# Nanobody variants against an Actinomycetes DUF1499 domain-containing protein

The target is a DUF1499 domain-containing protein from Actinomycetes.

Target sequence: MGFTASTTQAFQYSLPYEQVFNAAMSALQAVDKATLTGADINARFITFETPFSFTSYGERIVVGFIPNEQGVIVEVTCTTKGMPNLMQNGRNRKLIARFMDALSGLVQSTAVEVTAS

Starting nanobody, numbered sequentially along the chain: QVQLVESGGGMVQPGGSLRLSCAASGFTFSDSSMSWVRRAPGKGPEWVSYILSGSGGTIYADSVKGRFTISRDNAKNTLYLQMNSLKPEDTALYYCARHYFDGSELFTYWGQGTQVTVSS

Predicted starting complex, target first:
């Protein structure tokens, strides 16, 4: 396990894209001090940031949406704004988990994480 | 400049196998998630499979599960689709697709495709 500045995870929802996109706009509020920086349902993305603080460099989060026959893949990339450290990968994963838990709660559906088989 | 070049298509009998390749250049291949998409005659595009960036996980359309396998070789900048137990319904032009966020949009880039024809 090495230092990383960026973590990407993907999740399959069995729901229409627009429903998931709209819920994701609300779900970012579950991420402490998140600030929306961009969103476009036609361009299939949401971006938000968390702030720089005494204990954290902050993160930039990109949520991409890839519709498919089963519904929509939600691809979440969390990137550190500053210097990476040993704990950064765990921090990025916690942030993604917080966002995804909120999203799944709002749509009342559990996503299937896309993992290596 | 981004290029995706599909190859490996051809004519095959039902039950046969083919392996498609997609040679990628002009971007950091390992950082992009990729898909295979197909277009049958007279139909719109149909998503076939997705592979996450890096050495990541995969997901398949129901119609190809258990028969097709998507894989990637990041050292060779190449995406693969192993197609087994081919059926006439698999006849289509097969495209690889790159999913890329440029800072303002999530783009899907497509190659020109490779033809797969499954017939008796």
């Amino acid at each position: 396990m090495g230092f990383t500045a960026s973590t990407t995870q993907a999740f399959q929802y069995s729901l229409p894209y627009e429903q998931v996109f709209n819920a994701a706009m609300s779900a970012l509020q579950a991420v402490d001090k998140a600030t929306l920086t961009g969103a476009d349902i036609n361009a299939r993305f949401i971006t938000f940031e968390t702030p720089f603080s005494f204990t954290s460099y902050g993160e930039r989060i990109v949520v991409g949406f890839i519709p498919n026959e089963q519904g929509v893949i939600v691809e979440v990339t969390c990137t550190t704004k500053g210097m990476p450290n040993l704990m950064q990968n765990g921090r990025n994963r916690k942030l993604i988990a917080r966002f995804m838990d909120a999203l799944s709660g709002l749509v009342q559906s559990t996503a299937v994480e896309v993992t290596a088989s | 400049q981004v290029q995706l070049v599909e190859s490996g298509g051809g004519m095959v009998q039902p039950g046969g196998s083919l392996r498609l390749s997609c040679a990628a250049s002009g971007f950091t291949f390992s950082d992009s998630s990729m898909s295979w998409v197909r277009r049958a005659p007279g139909k719109g595009p149909e998503w076939v499979s997705y592979i996450l960036s890096g050495s990541g996980g995969t997901i398949y359309a129901d119609s190809v599960k258990g028969r097709f396998t998507i894989s990637r070789d990041n050292a060779k900048n190449t995406l693969y689709l192993q197609m087994n137990s081919l059926k006439p319904e698999d006849t289509a032009l097969y495209y690889c697709a790159r999913h890329y966020f440029d800072g303002s949009e999530l783009f899907t880039y497509w190659g020109q495709g490779t033809q797969v024809t499954v017939s008796s």

All structures and outcomes here are computed predictions, plausible but not verified by measurement.

## CDR2 and its neighbours in CDR1 and CDR3

The first mutant changes binder Tyr50 to Ile and His99 to Asn. Tyr50, in CDR2, rests against target Ala10, Ile66, Ile73 and Val114 and hydrogen-bonds to Glu75, while His99, in CDR3, also touches target Ile66. The pair is predicted to weaken binding to the target greatly. No reliable bound structure emerges. Ile lacks both the ring and the hydroxyl of Tyr, a plausible cost, but either substitution could be responsible.

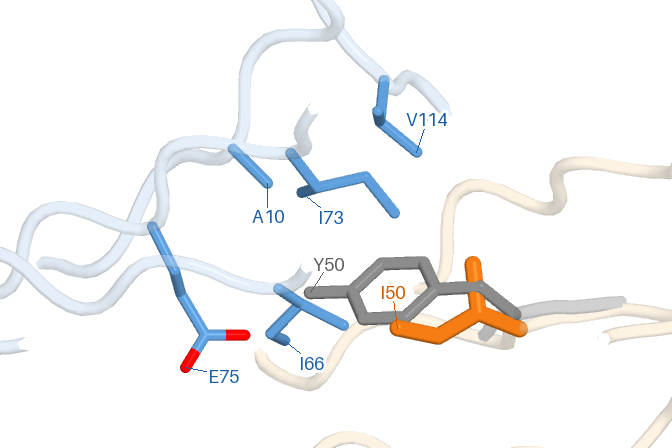
Binder Tyr50 to Ile, laid onto the parent's pose, with the old side chain gray, the new one orange, and target Ala10, Ile66, Ile73, Glu75 and Val114 blue. Throughout, dashed lines are the polar contacts of just the one model drawn; the discussion ignores those that don't recur across predictions.

Next, binder Gly57 goes to Tyr and Phe101 to Trp. Gly57 grazes the target loop from Val114 to Ala116, and Phe101 lies on the target strand residues Phe45, Thr47 and Val62. After these substitutions, the binder is expected to show a large loss in affinity relative to the parent sequence. Its placement is uncertain. Both residues grow, so crowding at either site is possible.

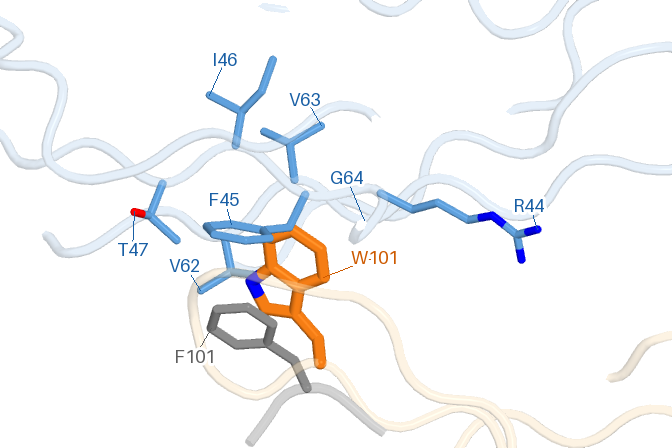
Binder Phe101 to Trp, overlaid on the parent's pose near target Phe45, Thr47 and Val62.

Binder Gly57 to Arg comes with Glu105 to Leu, which replaces a CDR3 residue touching target Ala43. Together they likely make a far looser binder than the parent sequence in the model. The complex is too uncertain to read contacts from, leaving the cause open.

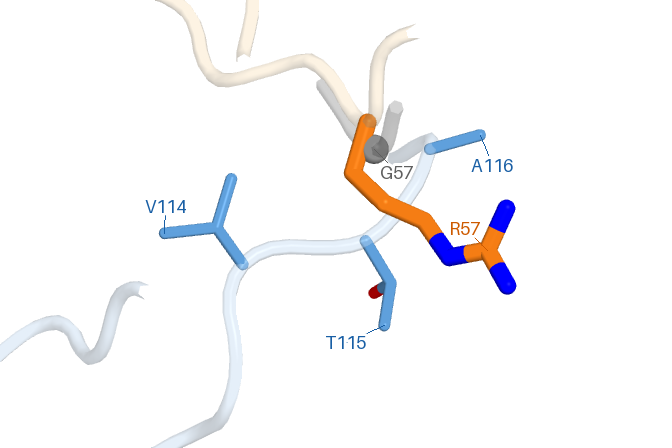
Binder Gly57 to Arg beside target Val114, Thr115 and Ala116.

Another mutant takes binder Ser33 to His and Gly57 to Leu. Ser33, in CDR1, shares target Glu75 with binder Tyr50 as a hydrogen-bond partner. The substitutions make predicted binding much weaker, with no dependable pose. A bulky imidazole may not fit where the small hydroxyl meets the carboxylate, though Leu57 could also be at fault.

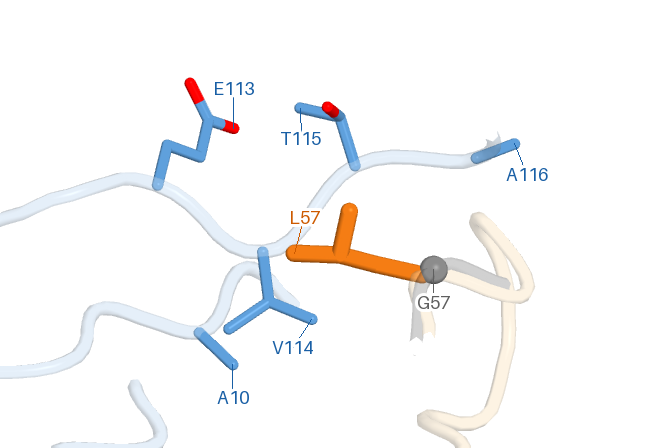
Binder Gly57 to Leu, superposed on the parent's pose, with target Ala10 and Glu113 through Ala116.

Binder Tyr50 to Ile is now paired with Leu52 to Arg. Unlike the closely engaged Tyr50, Leu52 only brushes target Thr8, Ala10, Glu75 and Val114. With this mutant, binding is expected to decrease sharply relative to the parent sequence. The model cannot place the binder convincingly, so any attraction between Arg52 and target Glu75 seems insufficient to compensate.

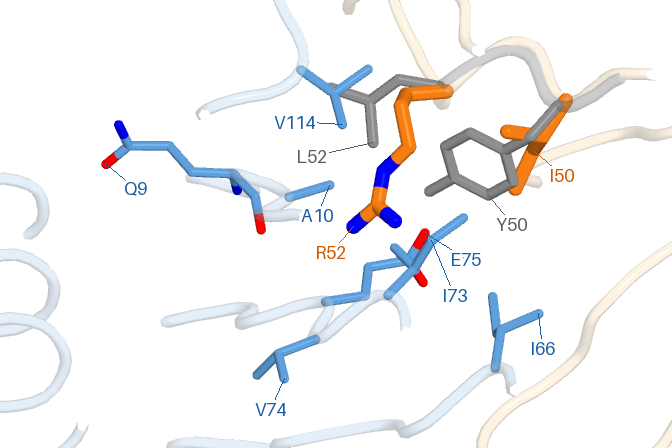
Binder Tyr50 to Ile and Leu52 to Arg, laid onto the parent's pose among target Ala10, Ile66, Ile73, Glu75 and Val114.

Binder Tyr50 to Pro alone replaces the ring that spans the target's hydrophobic patch and reaches Glu75. It greatly weakens modelled binding, and no clear pose results. Position 50 therefore appears important in its own right. Pro can supply neither the broad packing nor the hydroxyl, and it may also distort the backbone.

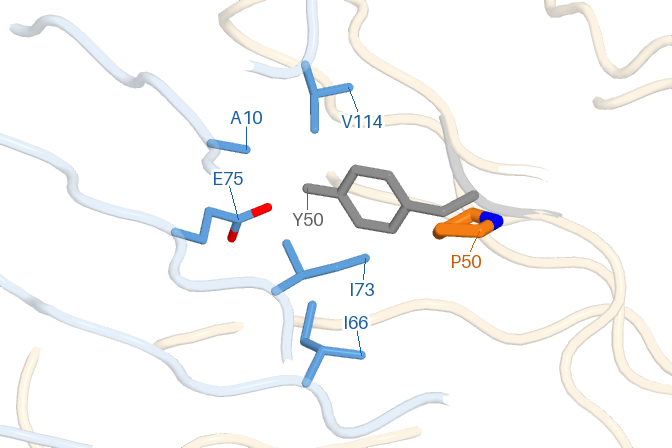
Binder Tyr50 to Pro, overlaid on the parent's pose, with target Ala10, Ile66, Ile73, Glu75 and Val114.

Binder Gly57 to Leu and His99 to Asp alter residues next to target Val114 and Ile66, respectively. After both, the binder shows a large computed loss in affinity relative to the parent sequence. The bound arrangement is unresolved. Burying a carboxylate against Ile66 could be costly, but that effect cannot be separated from the added bulk at 57.

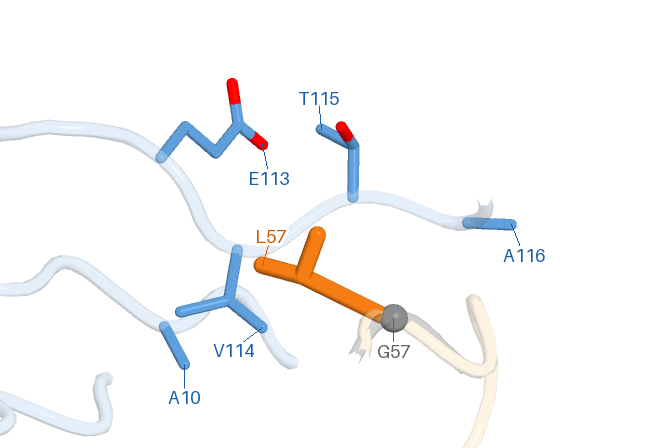
Binder Gly57 to Leu, placed on the parent's pose near target Ala10, Val114, Thr115 and Ala116.

## CDR3 on the target's strands

Binder Leu106 goes to Phe. Leu106 sits over target Gly64 and makes a backbone-to-backbone hydrogen bond with Ala43. The substitution is predicted to make a far tighter binder than the parent sequence. Phe106 keeps both interactions and also reaches target Arg44, Phe65, Ile66 and Glu75, while framework contacts shift around target Glu69 and Gln70. A glycine in a strand leaves room above it, which the flat ring probably fills better than Leu. This mutant becomes the parent sequence.

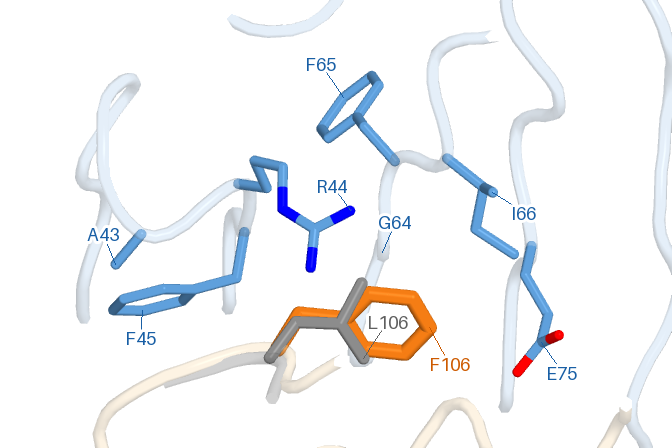
Binder Leu106 to Phe among target Ala43 through Phe45, Gly64 through Ile66, and Glu75.

On that background, binder Phe101 goes to His and Glu105 to Gly. The old residues touch target Phe45, Thr47 and Val62, and target Ala43, respectively. The pair makes predicted binding stronger. His101 meets target Val62 and Thr77, and Gly105 skims Phe45, Thr47 and Val62. Binder Phe106 loses its Ala43 hydrogen bond and Phe65 contact, and now leans on target Phe45 and Val62. Smaller residues may let CDR3 settle differently, although neither substitution can be credited alone. Both are carried into the parent sequence.

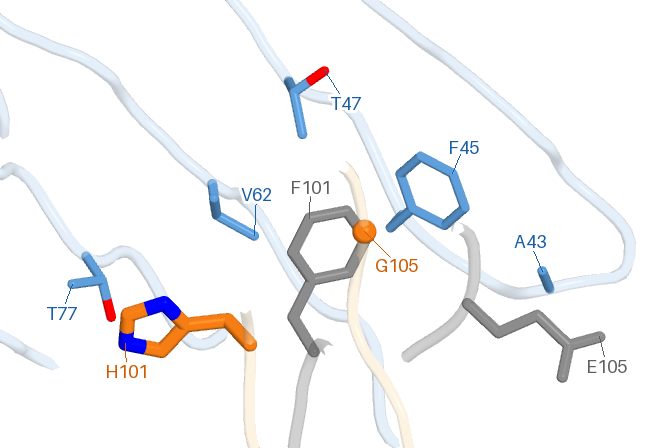
Binder Phe101 to His and Glu105 to Gly with target Ala43, Phe45, Thr47, Val62 and Thr77.

The next mutant changes binder Asp102 to Met and Phe106 to Leu. Asp102 has only a glancing contact with target Val62, whereas Phe106 covers Phe45, Val62, Gly64, Ile66 and Glu75. Binding is expected to fall steeply relative to the parent sequence, and no reliable pose is found. Losing the ring is a likely cause, given the earlier comparison of Leu and Phe, though Met102 may contribute.

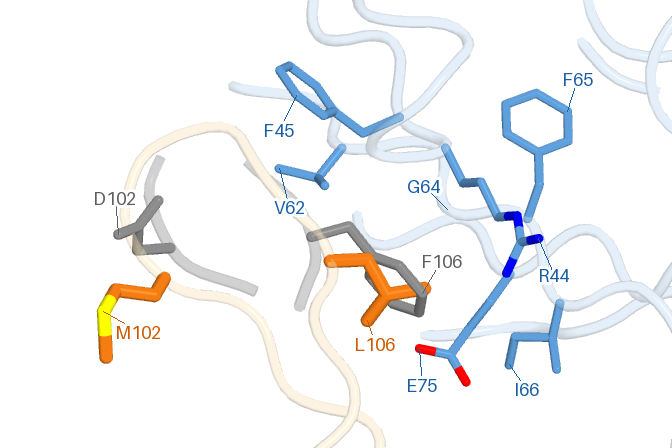
Binder Phe106 to Leu and Asp102 to Met near target Phe45, Val62, Gly64, Ile66 and Glu75.

Binder Ser55 to Gly, at a position with no consistent target contact, accompanies Phe106 to Ile, over target Gly64. The pair severely weakens computed binding and leaves the binder's position in doubt. Branched Ile probably cannot reproduce the flat face of Phe, although extra flexibility in CDR2 might matter too.

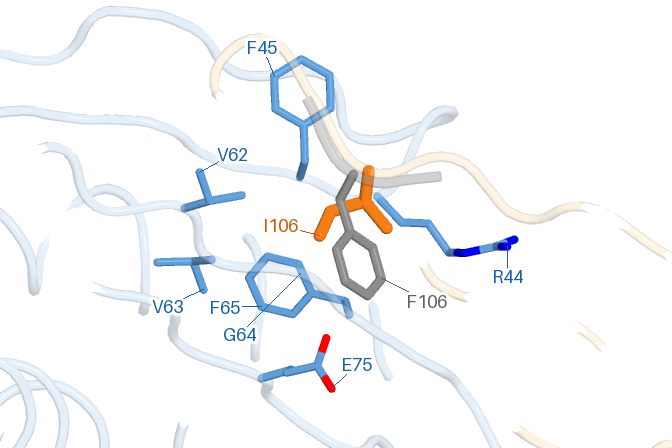
Binder Phe106 to Ile with target Phe45, Val62, Gly64, Phe65 and Glu75.

Binder Gly105, lightly touching target Phe45, Thr47 and Val62, goes to Asn. After this single substitution, the binder shows a large predicted loss in affinity relative to the parent sequence. Asn105 makes the same faint contacts, binder His101 gains a hydrogen bond to target Thr77, and binder Phe106 loses target Glu75. These changes hardly explain the size of the effect. The loop may need the small size or backbone freedom of Gly.

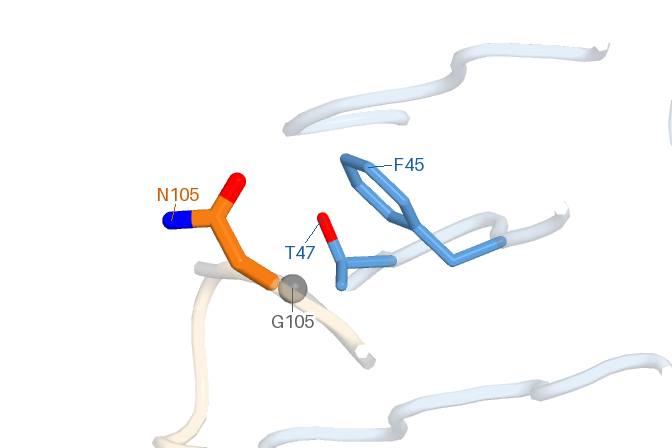
Binder Gly105 to Asn beside target Phe45 and Thr47.

## Loop positions near target Arg60, Val62 and Val114

Binder Gly57 goes to Gln and Gly103 to Trp. Gly57 grazes target Val114 through Ala116, and Gly103 just reaches target Thr47 and Arg60. The model suggests a much looser binder than the parent sequence. Even so, Gln57 hydrogen-bonds to the backbone of target Ala10, and Trp103 lies against Arg60 and forms a backbone hydrogen bond to it. The added contacts may not repay the strain of replacing one or both glycines.

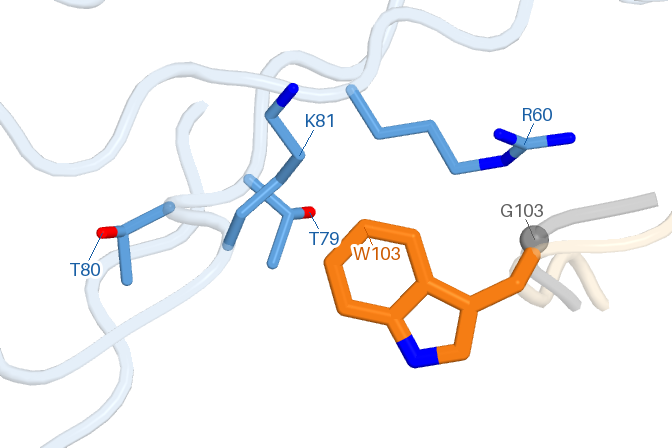
Binder Gly103 to Trp with target Arg60, Thr79, Thr80 and Lys81.

Binder Gly57 to Arg and Asp102 to Thr replace residues in slight contact with the target's Val114 loop and Val62, respectively. They make modelled binding far weaker. Arg57 forms a salt bridge with target Glu113 and rests on Val114 and Thr115, while Thr102 still only brushes Val62. The contacts do not account for the loss. Every mutant replacing Gly57 fares badly, which hints at a backbone preference, but each also carries another substitution.

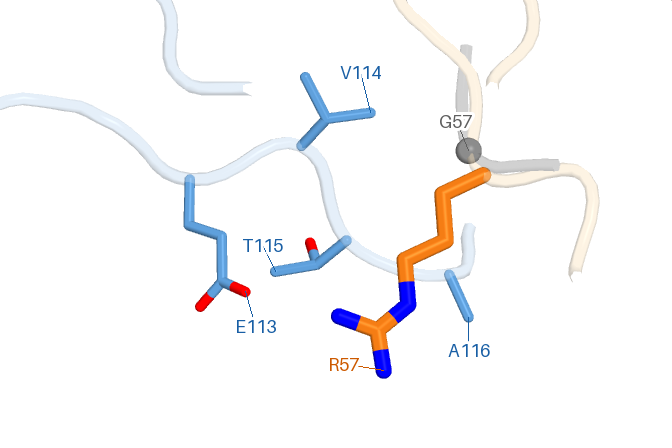
Binder Gly57 to Arg alongside target Glu113, Val114, Thr115 and Ala116.

Binder Met34 goes to Phe and His101 to Tyr. Met34 makes no lasting target contact, and His101 touches target Val62 and Thr77. With this mutant, binding is expected to stay about level with the parent sequence, which is retained. Phe34 remains out of steady contact, and Tyr101 lies on target Phe45, Thr47 and Val62 as binder Phe106 loses Phe45. Position 101 seems to accept different rings, perhaps trading one contact for another.

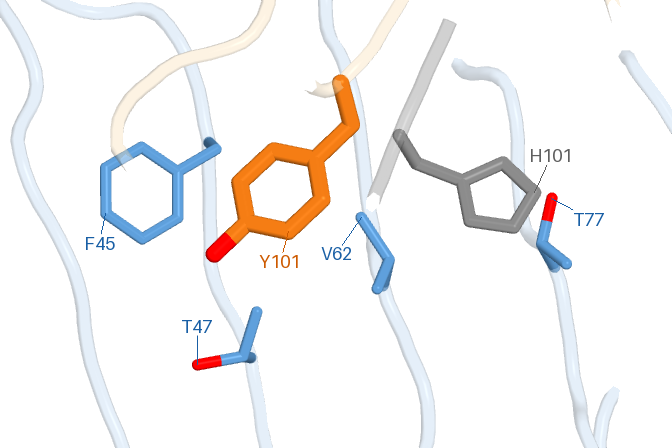
Binder His101 to Tyr among target Phe45, Thr47, Val62 and Thr77.

Binder Gly56 goes to Glu and Gly103 to Asp. Gly56 skims target Ala116, and Gly103 skims Thr47 and Arg60. The pair is predicted to weaken binding to the target. Glu56 only grazes target Thr115 and Ala116, Asp103 touches Arg60 without a salt bridge, and binder Phe106 loses target Phe45. The acids may gain too little to offset their desolvation or the reduced freedom of the loops.

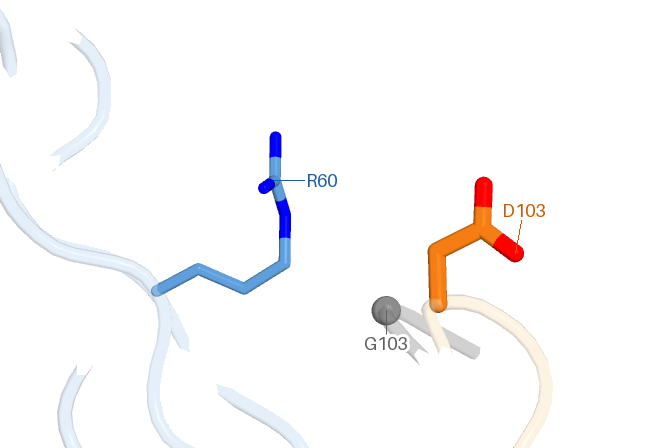
Binder Gly103 to Asp beside target Arg60.

## The whole interface

The best design carries Phe101 to His, Glu105 to Gly and Leu106 to Phe. It is predicted to bind far more strongly than the starting nanobody, through a confidently modelled interface.

Final sequence: QVQLVESGGGMVQPGGSLRLSCAASGFTFSDSSMSWVRRAPGKGPEWVSYILSGSGGTIYADSVKGRFTISRDNAKNTLYLQMNSLKPEDTALYYCARHYHDGSGFFTYWGQGTQVTVSS

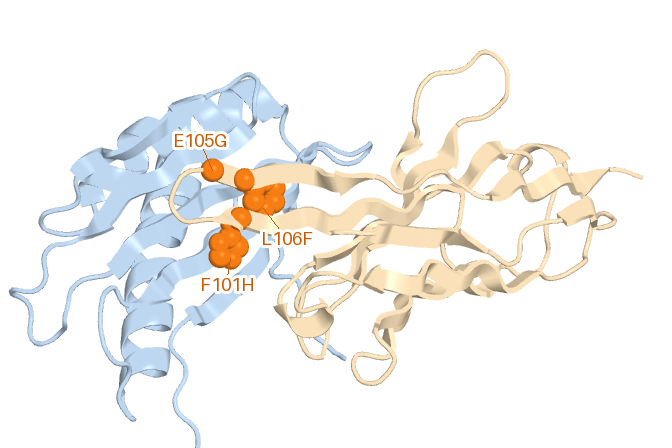
The final complex, with the target pale blue, the binder pale orange and side chains that differ from the start as orange spheres.

The predictions favor two aromatic anchors on the target's strands. Binder Tyr50 covers target Ala10, Ile66, Ile73 and Val114 and hydrogen-bonds to Glu75. Binder Phe106 lies over target Gly64, among Phe45, Val62, Ile66 and Glu75. Single substitutions support both choices.

Around these anchors, the favored binder has a small hydroxyl at Ser33 for target Glu75, His99 against target Ile66, and a ring such as His or Tyr at 101 against target Val62, though these preferences rest on paired substitutions. At binder position 105, Gly is strongly preferred to Asn. Binder Trp47, Ile59 and Tyr60 add contacts whose importance is untested.

The predictions disfavor aliphatic replacements for either anchor. With less certainty, they also disfavor larger residues at binder Gly56, Gly57 and Gly103, even where these add a hydrogen bond or salt bridge.